The target is 2-isopropylmalate synthase from Actinomycetota, possibly a single domain of it.

Target sequence: MSETLTLTLEPRGPAGAFVLSDEQVAAVGGGRKAFPVRVTVNGVTLPLRLARMGGENMIGLARAAREQAGVTIGAAYEVNIAAEDGFRAVEVPDDLAAALATDDKARTTFEAMAYSHRKEFVRWITEAKREATRTQRVAKTLEMLNSGEHR

Starting minibinder sequence: MSAKERVSLAAKIFREALAKAAKKFGVNVKVEEKGESVVVTMSKKNRKYVVTLYANGAIKTSDGYYPPDNDDDWEEYVEMLADALIFYIEEIGS

Backbone model:
Amino acid sequence: MSETLTLTLEPRGPAGAFVLSDEQVAAVGGGRKAFPVRVTVNGVTLPLRLARMGGENMIGLARAAREQAGVTIGAAYEVNIAAEDGFRAVEVPDDLAAALATDDKARTTFEAMAYSHRKEFVRWITEAKREATRTQRVAKTLEMLNSGEHR
Amino acid sequence: MSAKERVSLAAKIFREALAKAAKKFGVNVKVEEKGESVVVTMSKKNRKYVVTLYANGAIKTSDGYYPPDNDDDWEEYVEMLADALIFYIEEIGS
């Protein structure tokens, strides 16, 4: 999704950031809270990241990005913000990767899933302390992916 | 998770997540566990920025205070903050 907004480049720490409301983040990211974005301002497109600090949503522009786009902290700009399309890599442990390799439907579902949901499955599997529990969680993950359920 | 466990995990995540950016931009990054908080100090020459993460999820910076955000699990909350700190490291080092 893409949104065009008028935003002031707010001072945050040593640099500047565009600050977005929760509604504006939802319009861009659909349900994601922290994700890569393409930001177009002054005709320049920057690969940046929407981040969350506490409850505040921000897209930080370091000096190089501010210089590239010709933007100044404290000034307002018309800004187009779009979520970076495509698969975002999650470090997938070997046992889950092997299971997904044998089940095309589960693999396709997993890869189409939001980054945070993919990360939660991986986290759930890897935090198991017993091998038997971990094996069960890998199997359950594939069942959930094939049924369309979420963790 | 206890406050002590939260602090320990957050410190580990910050040390791991910030190391590459610190090296790339030549920024000194110090991660200190202080009671029920983690203090991250980012500095290069005469530039310095300090961020404190409390075990309850509150964040203090030189810009102010951010109350806890209860929507995230602790590890993911800390990782999102680490992403924001990487941007500050880039700024301080540029």
């Amino acid at each position: 999704m893409s949104e065009t907004l008028t935003l002031t480049l707010e001072p945050r720490g040593p640099a500047g950031a565009f600050v977005l409301s929760d509604e504006q983040v939802a319009a861009v990211g659909g349900g994601r809270k922290a994700f890569p974005v393409r930001v177009t301002v002054n005709g320049v497109t920057l690969p940046l990241r929407l981040a969350r600090m506490g409850g505040e949503n921000m897209i930080g522009l370091a000096r190089a990005a501010r210089e590239q786009a010709g933007v100044t902290i404290g000034a307002a700009y018309e800004v187009n913000i779009a979520a970076e399309d495509g698969f975002r890599a999650v470090e997938v442990p070997d046992d889950l990767a092997a299971a997904l390799a044998t089940d095309d439907k589960a693999r396709t579902t997993f890869e189409a899933m939001a980054y945070s949901h993919r990360k939660e499955f991986v986290r759930w599997i890897t935090e198991a302390k017993r091998e038997a529990t971990r094996t069960q969680r890998v199997a359950k993950t594939l069942e959930m992916l094939n049924s369309g359920e979420h963790r | 998770m206890s406050a002590k466990e939260r602090v320990s995990l957050a410190a580990k995540i910050f040390r791991e997540a910030l190391a590459k950016a610190a090296k790339k931009f030549g920024v000194n990054v110090k991660v200190e566990e202080k009671g029920e908080s983690v203090v991250v100090t980012m500095s290069k020459k005469n530039r310095k920025y300090v961020v404190t993460l409390y075990a309850n999820g509150a964040i203090k910076t030189s810009d102010g205070y951010y109350p806890p955000d209860n929507d995230d699990d602790w590890e993911e909350y800390v990782e999102m903050l680490a992403d924001a700190l990487i941007f500050y490291i880039e700024e301080i080092g540029s």

Every structure and outcome here reflects a computer prediction, not a laboratory measurement.

The first variant changed binder Asp63 to Glu, an edit predicted to be binding-neutral. From its loop, Asp63 had rested against target Arg12 and hydrogen-bonded to the Gly13 backbone. The longer Glu only grazed Gly13, and neighbouring contacts shifted. That hydrogen bond seemed dispensable, so the starting sequence remained the working design.

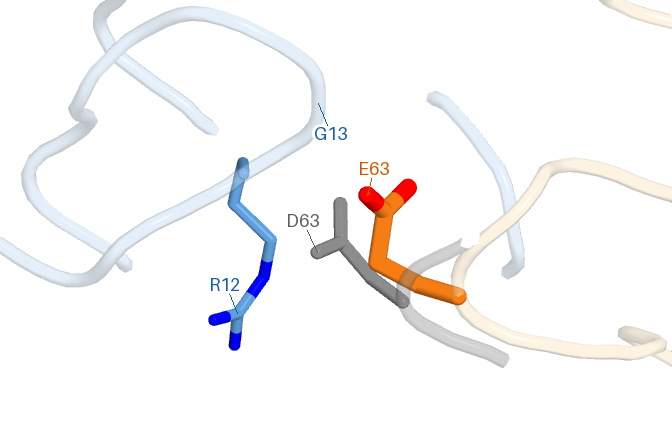
Asp63 to Glu beside target Arg12 and Gly13, with the old side chain gray, the new one orange and target residues blue. Here and below, any dashes link polar atoms that lie close in one sampled model; the text follows the consensus of the predictions, so the two can differ.

With binder Asp63 to Ile, predicted affinity decreased. The variant could not be placed reliably on the target, leaving no new contacts to read. Since Glu had been tolerated, this site near target Arg12 may prefer an acidic or polar side chain to a branched hydrocarbon.

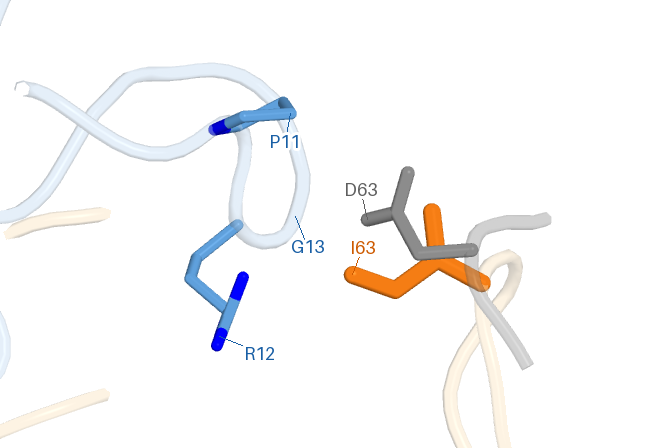
Asp63 to Ile near target Pro11, Arg12 and Gly13.

Changing Phe87 to Arg, in the binder's second helix, was expected to give weaker binding than the working design. The ring had covered target Ala15, Gly60, Leu61 and Ala62, whereas Arg met only Gly60. A charged, flexible chain was probably a poor match for this largely nonpolar patch.

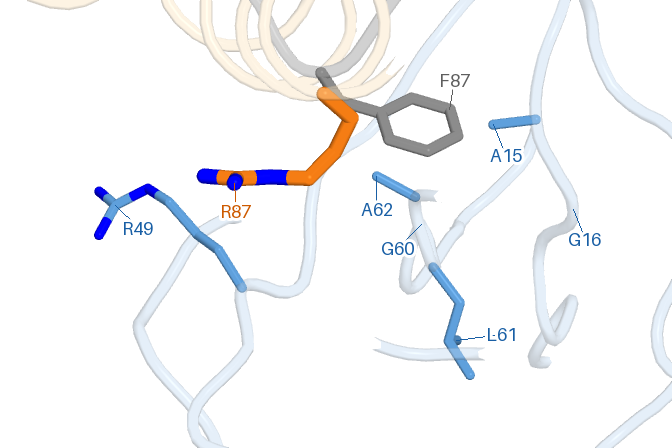
Phe87 to Arg among target Ala15, Arg49, Gly60, Leu61 and Ala62.

Binder Glu91 to Lys appeared severely detrimental to predicted binding. One helical turn beyond Phe87, Glu91 had lain against target Pro14 and Ala15, hydrogen-bonded to the Arg63 backbone and formed a salt bridge with Arg66. No dependable bound structure emerged with Lys, whose positive charge likely turned attraction to Arg66 into repulsion.

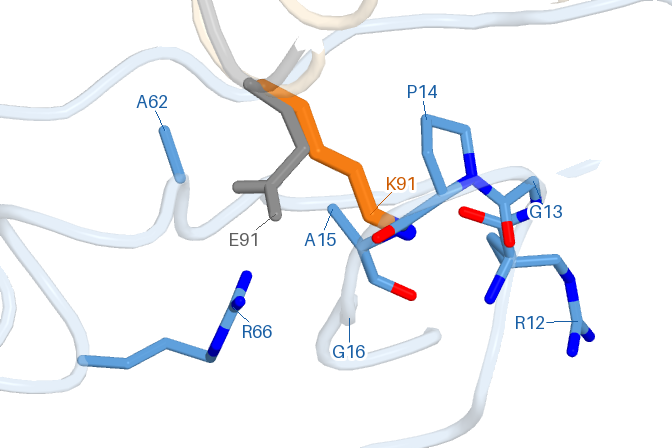
Glu91 to Lys, overlaid on the earlier pose, near target Pro14, Ala15 and Arg66.

For Tyr88 to Phe, the prediction was a much tighter binder. In the same helix, Tyr88 had contacted only target Pro14, while Phe also reached Arg12, Met53 and Met58. Removing the hydroxyl probably let the ring settle among nonpolar side chains without burying a polar group. This variant became the working design.

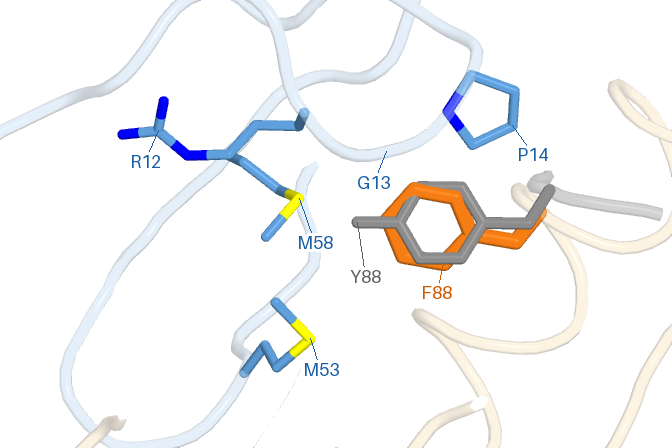
Tyr88 to Phe among target Arg12, Pro14, Met53 and Met58.

Binder Glu91 to Asp was a predicted loss for binding. Asp retained the same partners, including the target's Arg63 backbone and Arg66, although binder Glu90 lost touch with target Ala62. The contacts explained little, but the shorter acid may have reached its partners with poorer geometry. Charge alone did not seem sufficient.

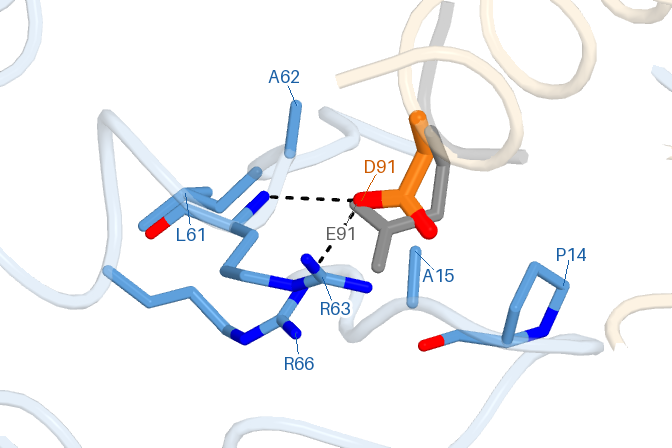
Glu91 to Asp, with the old binder overlaid on the new pose, near target Pro14, Ala15, Arg63 and Arg66.

Modelled affinity fell when Arg47, in the binder's third strand, was changed to Glu. Arg47 had sat close to the similarly charged target Arg63, so reversing it might have offered a salt bridge. Glu merely brushed Arg63, however, and the contacts did not account for the loss.

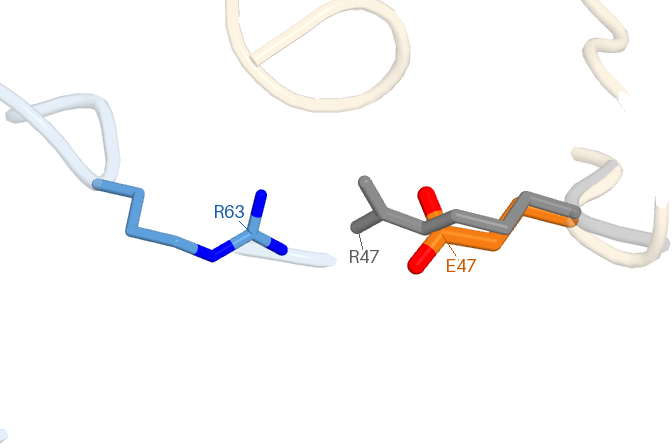
Arg47 to Glu beside target Arg63, with the old binder overlaid on the new pose.

The Phe88 to Glu variant was expected to bind far more weakly than the working design. The binder's ring had nestled among target Arg12, Pro14, Met53 and Met58, and with Glu the binding arrangement became uncertain. Together with the Tyr comparison, this suggested that the site favored nonpolar bulk, despite the nearby arginine.

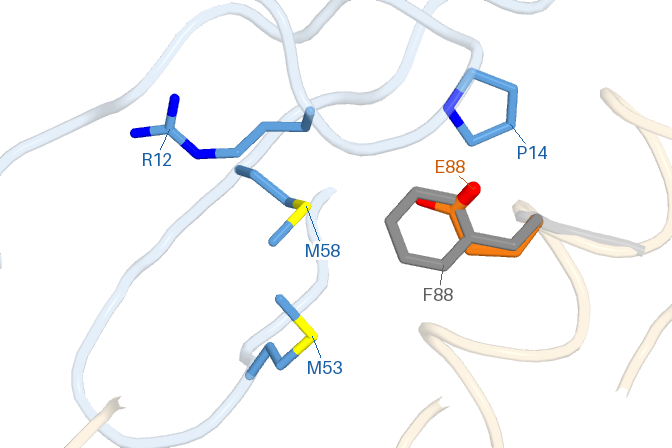
Phe88 to Glu, overlaid on the earlier pose, among target Arg12, Pro14, Met53 and Met58.

Ser94 to Gln, at the binder's C-terminus, appeared beneficial in the prediction. Ser had scarcely met target Arg63, whereas Gln hydrogen-bonded to the backbones of Arg63 and Ala64. Its longer reach may have helped here, even though binder Asp72 lost its salt bridge with target Lys33. Gln94 joined Phe88 in the working design.

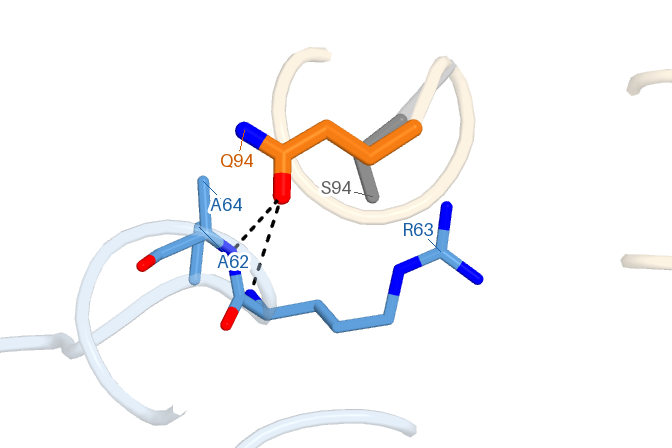
Ser94 to Gln near target Ala62, Arg63 and Ala64, with the old binder overlaid on the new pose.

Binder Phe87 to Gly was computed to loosen binding greatly. The ring's contacts with target Ala15 and Gly60 through Ala62 vanished, and Gly made no lasting replacements. It probably left the patch uncovered, and its flexibility may also have destabilized the helix.

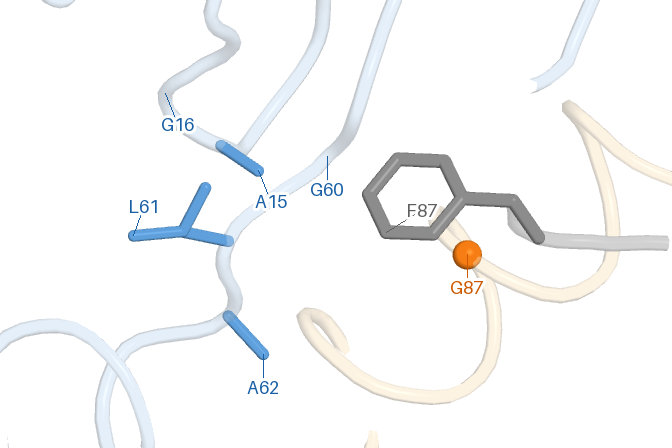
Phe87 to Gly near target Ala15, Gly60, Leu61 and Ala62.

Binder Phe87 to Pro was a predicted gain for binding. Of the ring's target partners, Pro kept only Gly60, and binder Asp63 lost its hydrogen bond. However, binder Leu81 gained a backbone-to-backbone hydrogen bond with target Arg52, and Phe88 added contacts with target Gly13 and Ala15. Proline usually disrupts helices, but here its compact, rigid ring may have reseated the helix favorably, which Gly and Arg apparently could not. Pro87 was carried into the working design.

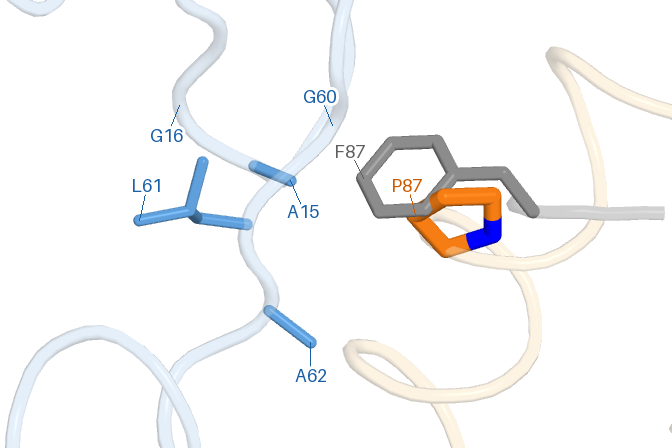
Phe87 to Pro near target Ala15, Gly60, Leu61 and Ala62.

Predicted affinity was maintained with Asp73 to Tyr. This binder loop position had made no persistent contact, and Tyr reached target His150. That peripheral touch seemed to add little, and the edit was not kept.

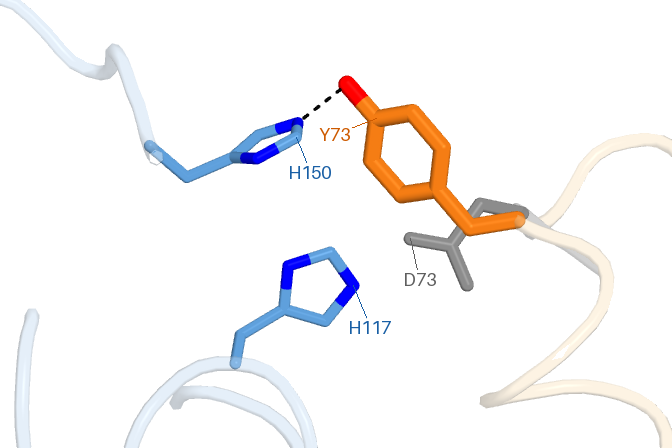
Asp73 to Tyr near target His117 and His150.

The Gln94 to His variant was expected to bind on par with the working design. His still leaned on target Arg63 but gave up the Ala64 contact and Gln's hydrogen bonds. Those bonds therefore seemed unnecessary in this setting, though the binder kept Gln94.

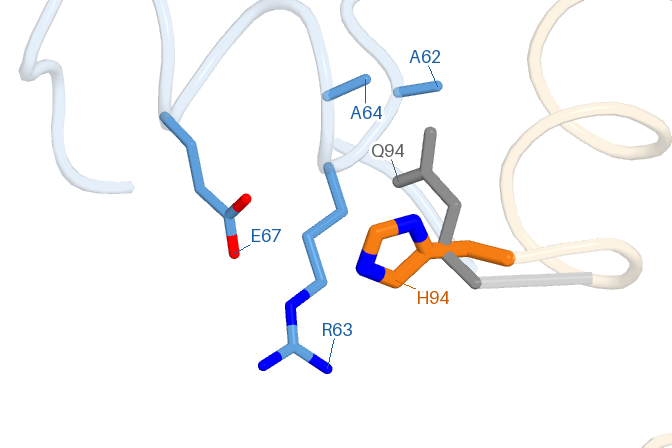
Gln94 to His near target Ala62, Arg63, Ala64 and Glu67.

Binder Pro68 to Gln appeared detrimental to modelled binding. Neither residue held a contact with the target, but nearby binder Tyr66 moved from target Met53 and Glu56 to Gly54, while binder Asp69 lost Gly54. Proline may have acted indirectly, holding the loop in a shape that positioned its neighbours.

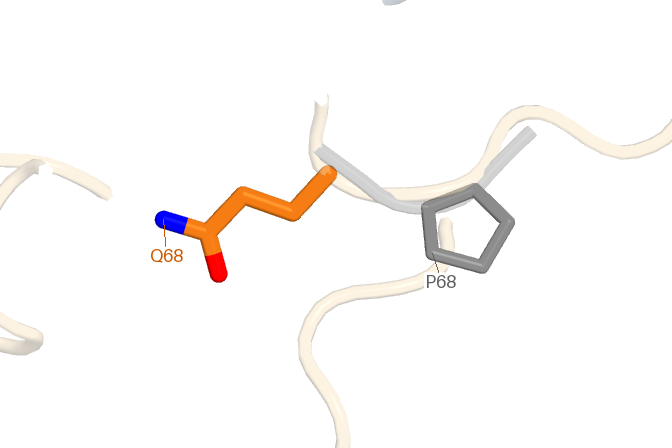
Pro68 to Gln, with no target residue close enough to be drawn.

For binder Pro87 to Glu, the prediction was a much looser complex. Glu kept target Gly60, added Leu61 and hydrogen-bonded to the Ala62 backbone. Elsewhere, binder Tyr66, Ala84 and Phe88 lost target Glu56, Met53 and Ala15, respectively. As with Arg, charge seemed ill-suited to this patch, and extra local contacts apparently could not offset the poorer seating.

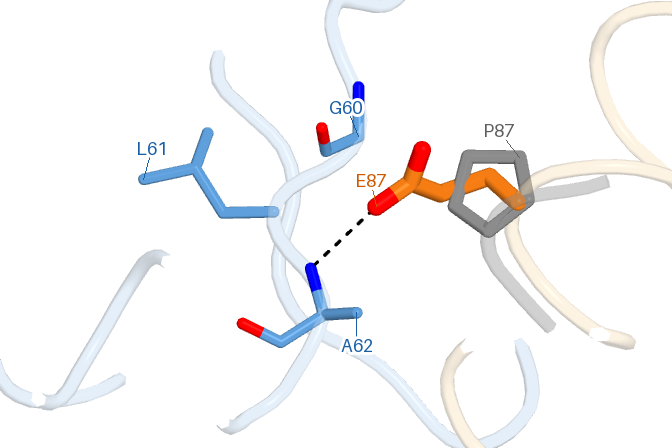
Pro87 to Glu beside target Gly60, Leu61 and Ala62.

Returning binder Gln94 to Ser was predicted to be binding-neutral. Ser replaced Gln's contacts with target Arg63 and Ala64 with a hydrogen bond to Arg63. Gln's earlier advantage had been seen with Phe87 present, so it may have depended on that context. The working design kept Gln94.

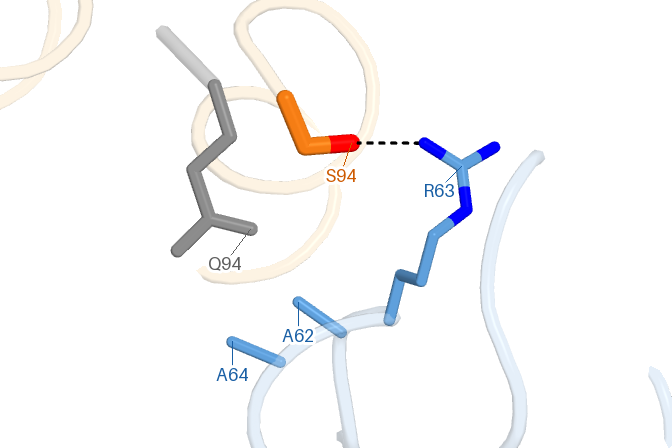
Gln94 to Ser near target Ala62, Arg63 and Ala64.

The best design overall combined Phe87 to Pro, Tyr88 to Phe and Ser94 to Gln. It had a confidently modelled interface and was predicted to bind far better than the starting design.

Final sequence: MSAKERVSLAAKIFREALAKAAKKFGVNVKVEEKGESVVVTMSKKNRKYVVTLYANGAIKTSDGYYPPDNDDDWEEYVEMLADALIPFIEEIGQ

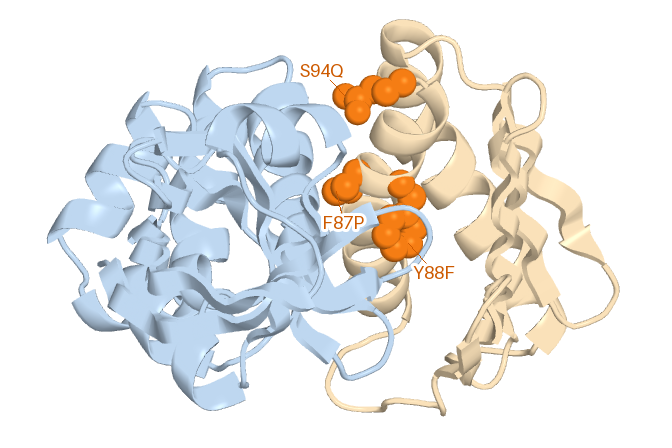
The final complex, with the target pale blue, the binder pale orange and side chains that differ from the start shown as orange spheres.

The predictions favored an interface carried by the binder's second helix. Position 88 needed a nonpolar ring against target Pro14 and Met53, with Phe well ahead of Tyr. Position 91 needed both the charge and the length of Glu to engage target Arg63 and Arg66. Position 87, facing target Gly60, preferred an uncharged ring, with Pro ahead of Phe.

Around this core, the predictions favored keeping binder Pro68 and Arg47, and an acid at position 63, while position 94 accepted Gln, His or Ser. The choices to avoid were Arg, Glu or Gly at 87, Glu at 88, Lys or Asp at 91 and Ile at 63. An added contact or removed charge clash did not by itself improve predicted binding, which seemed to depend more on how the whole helix sat against the target.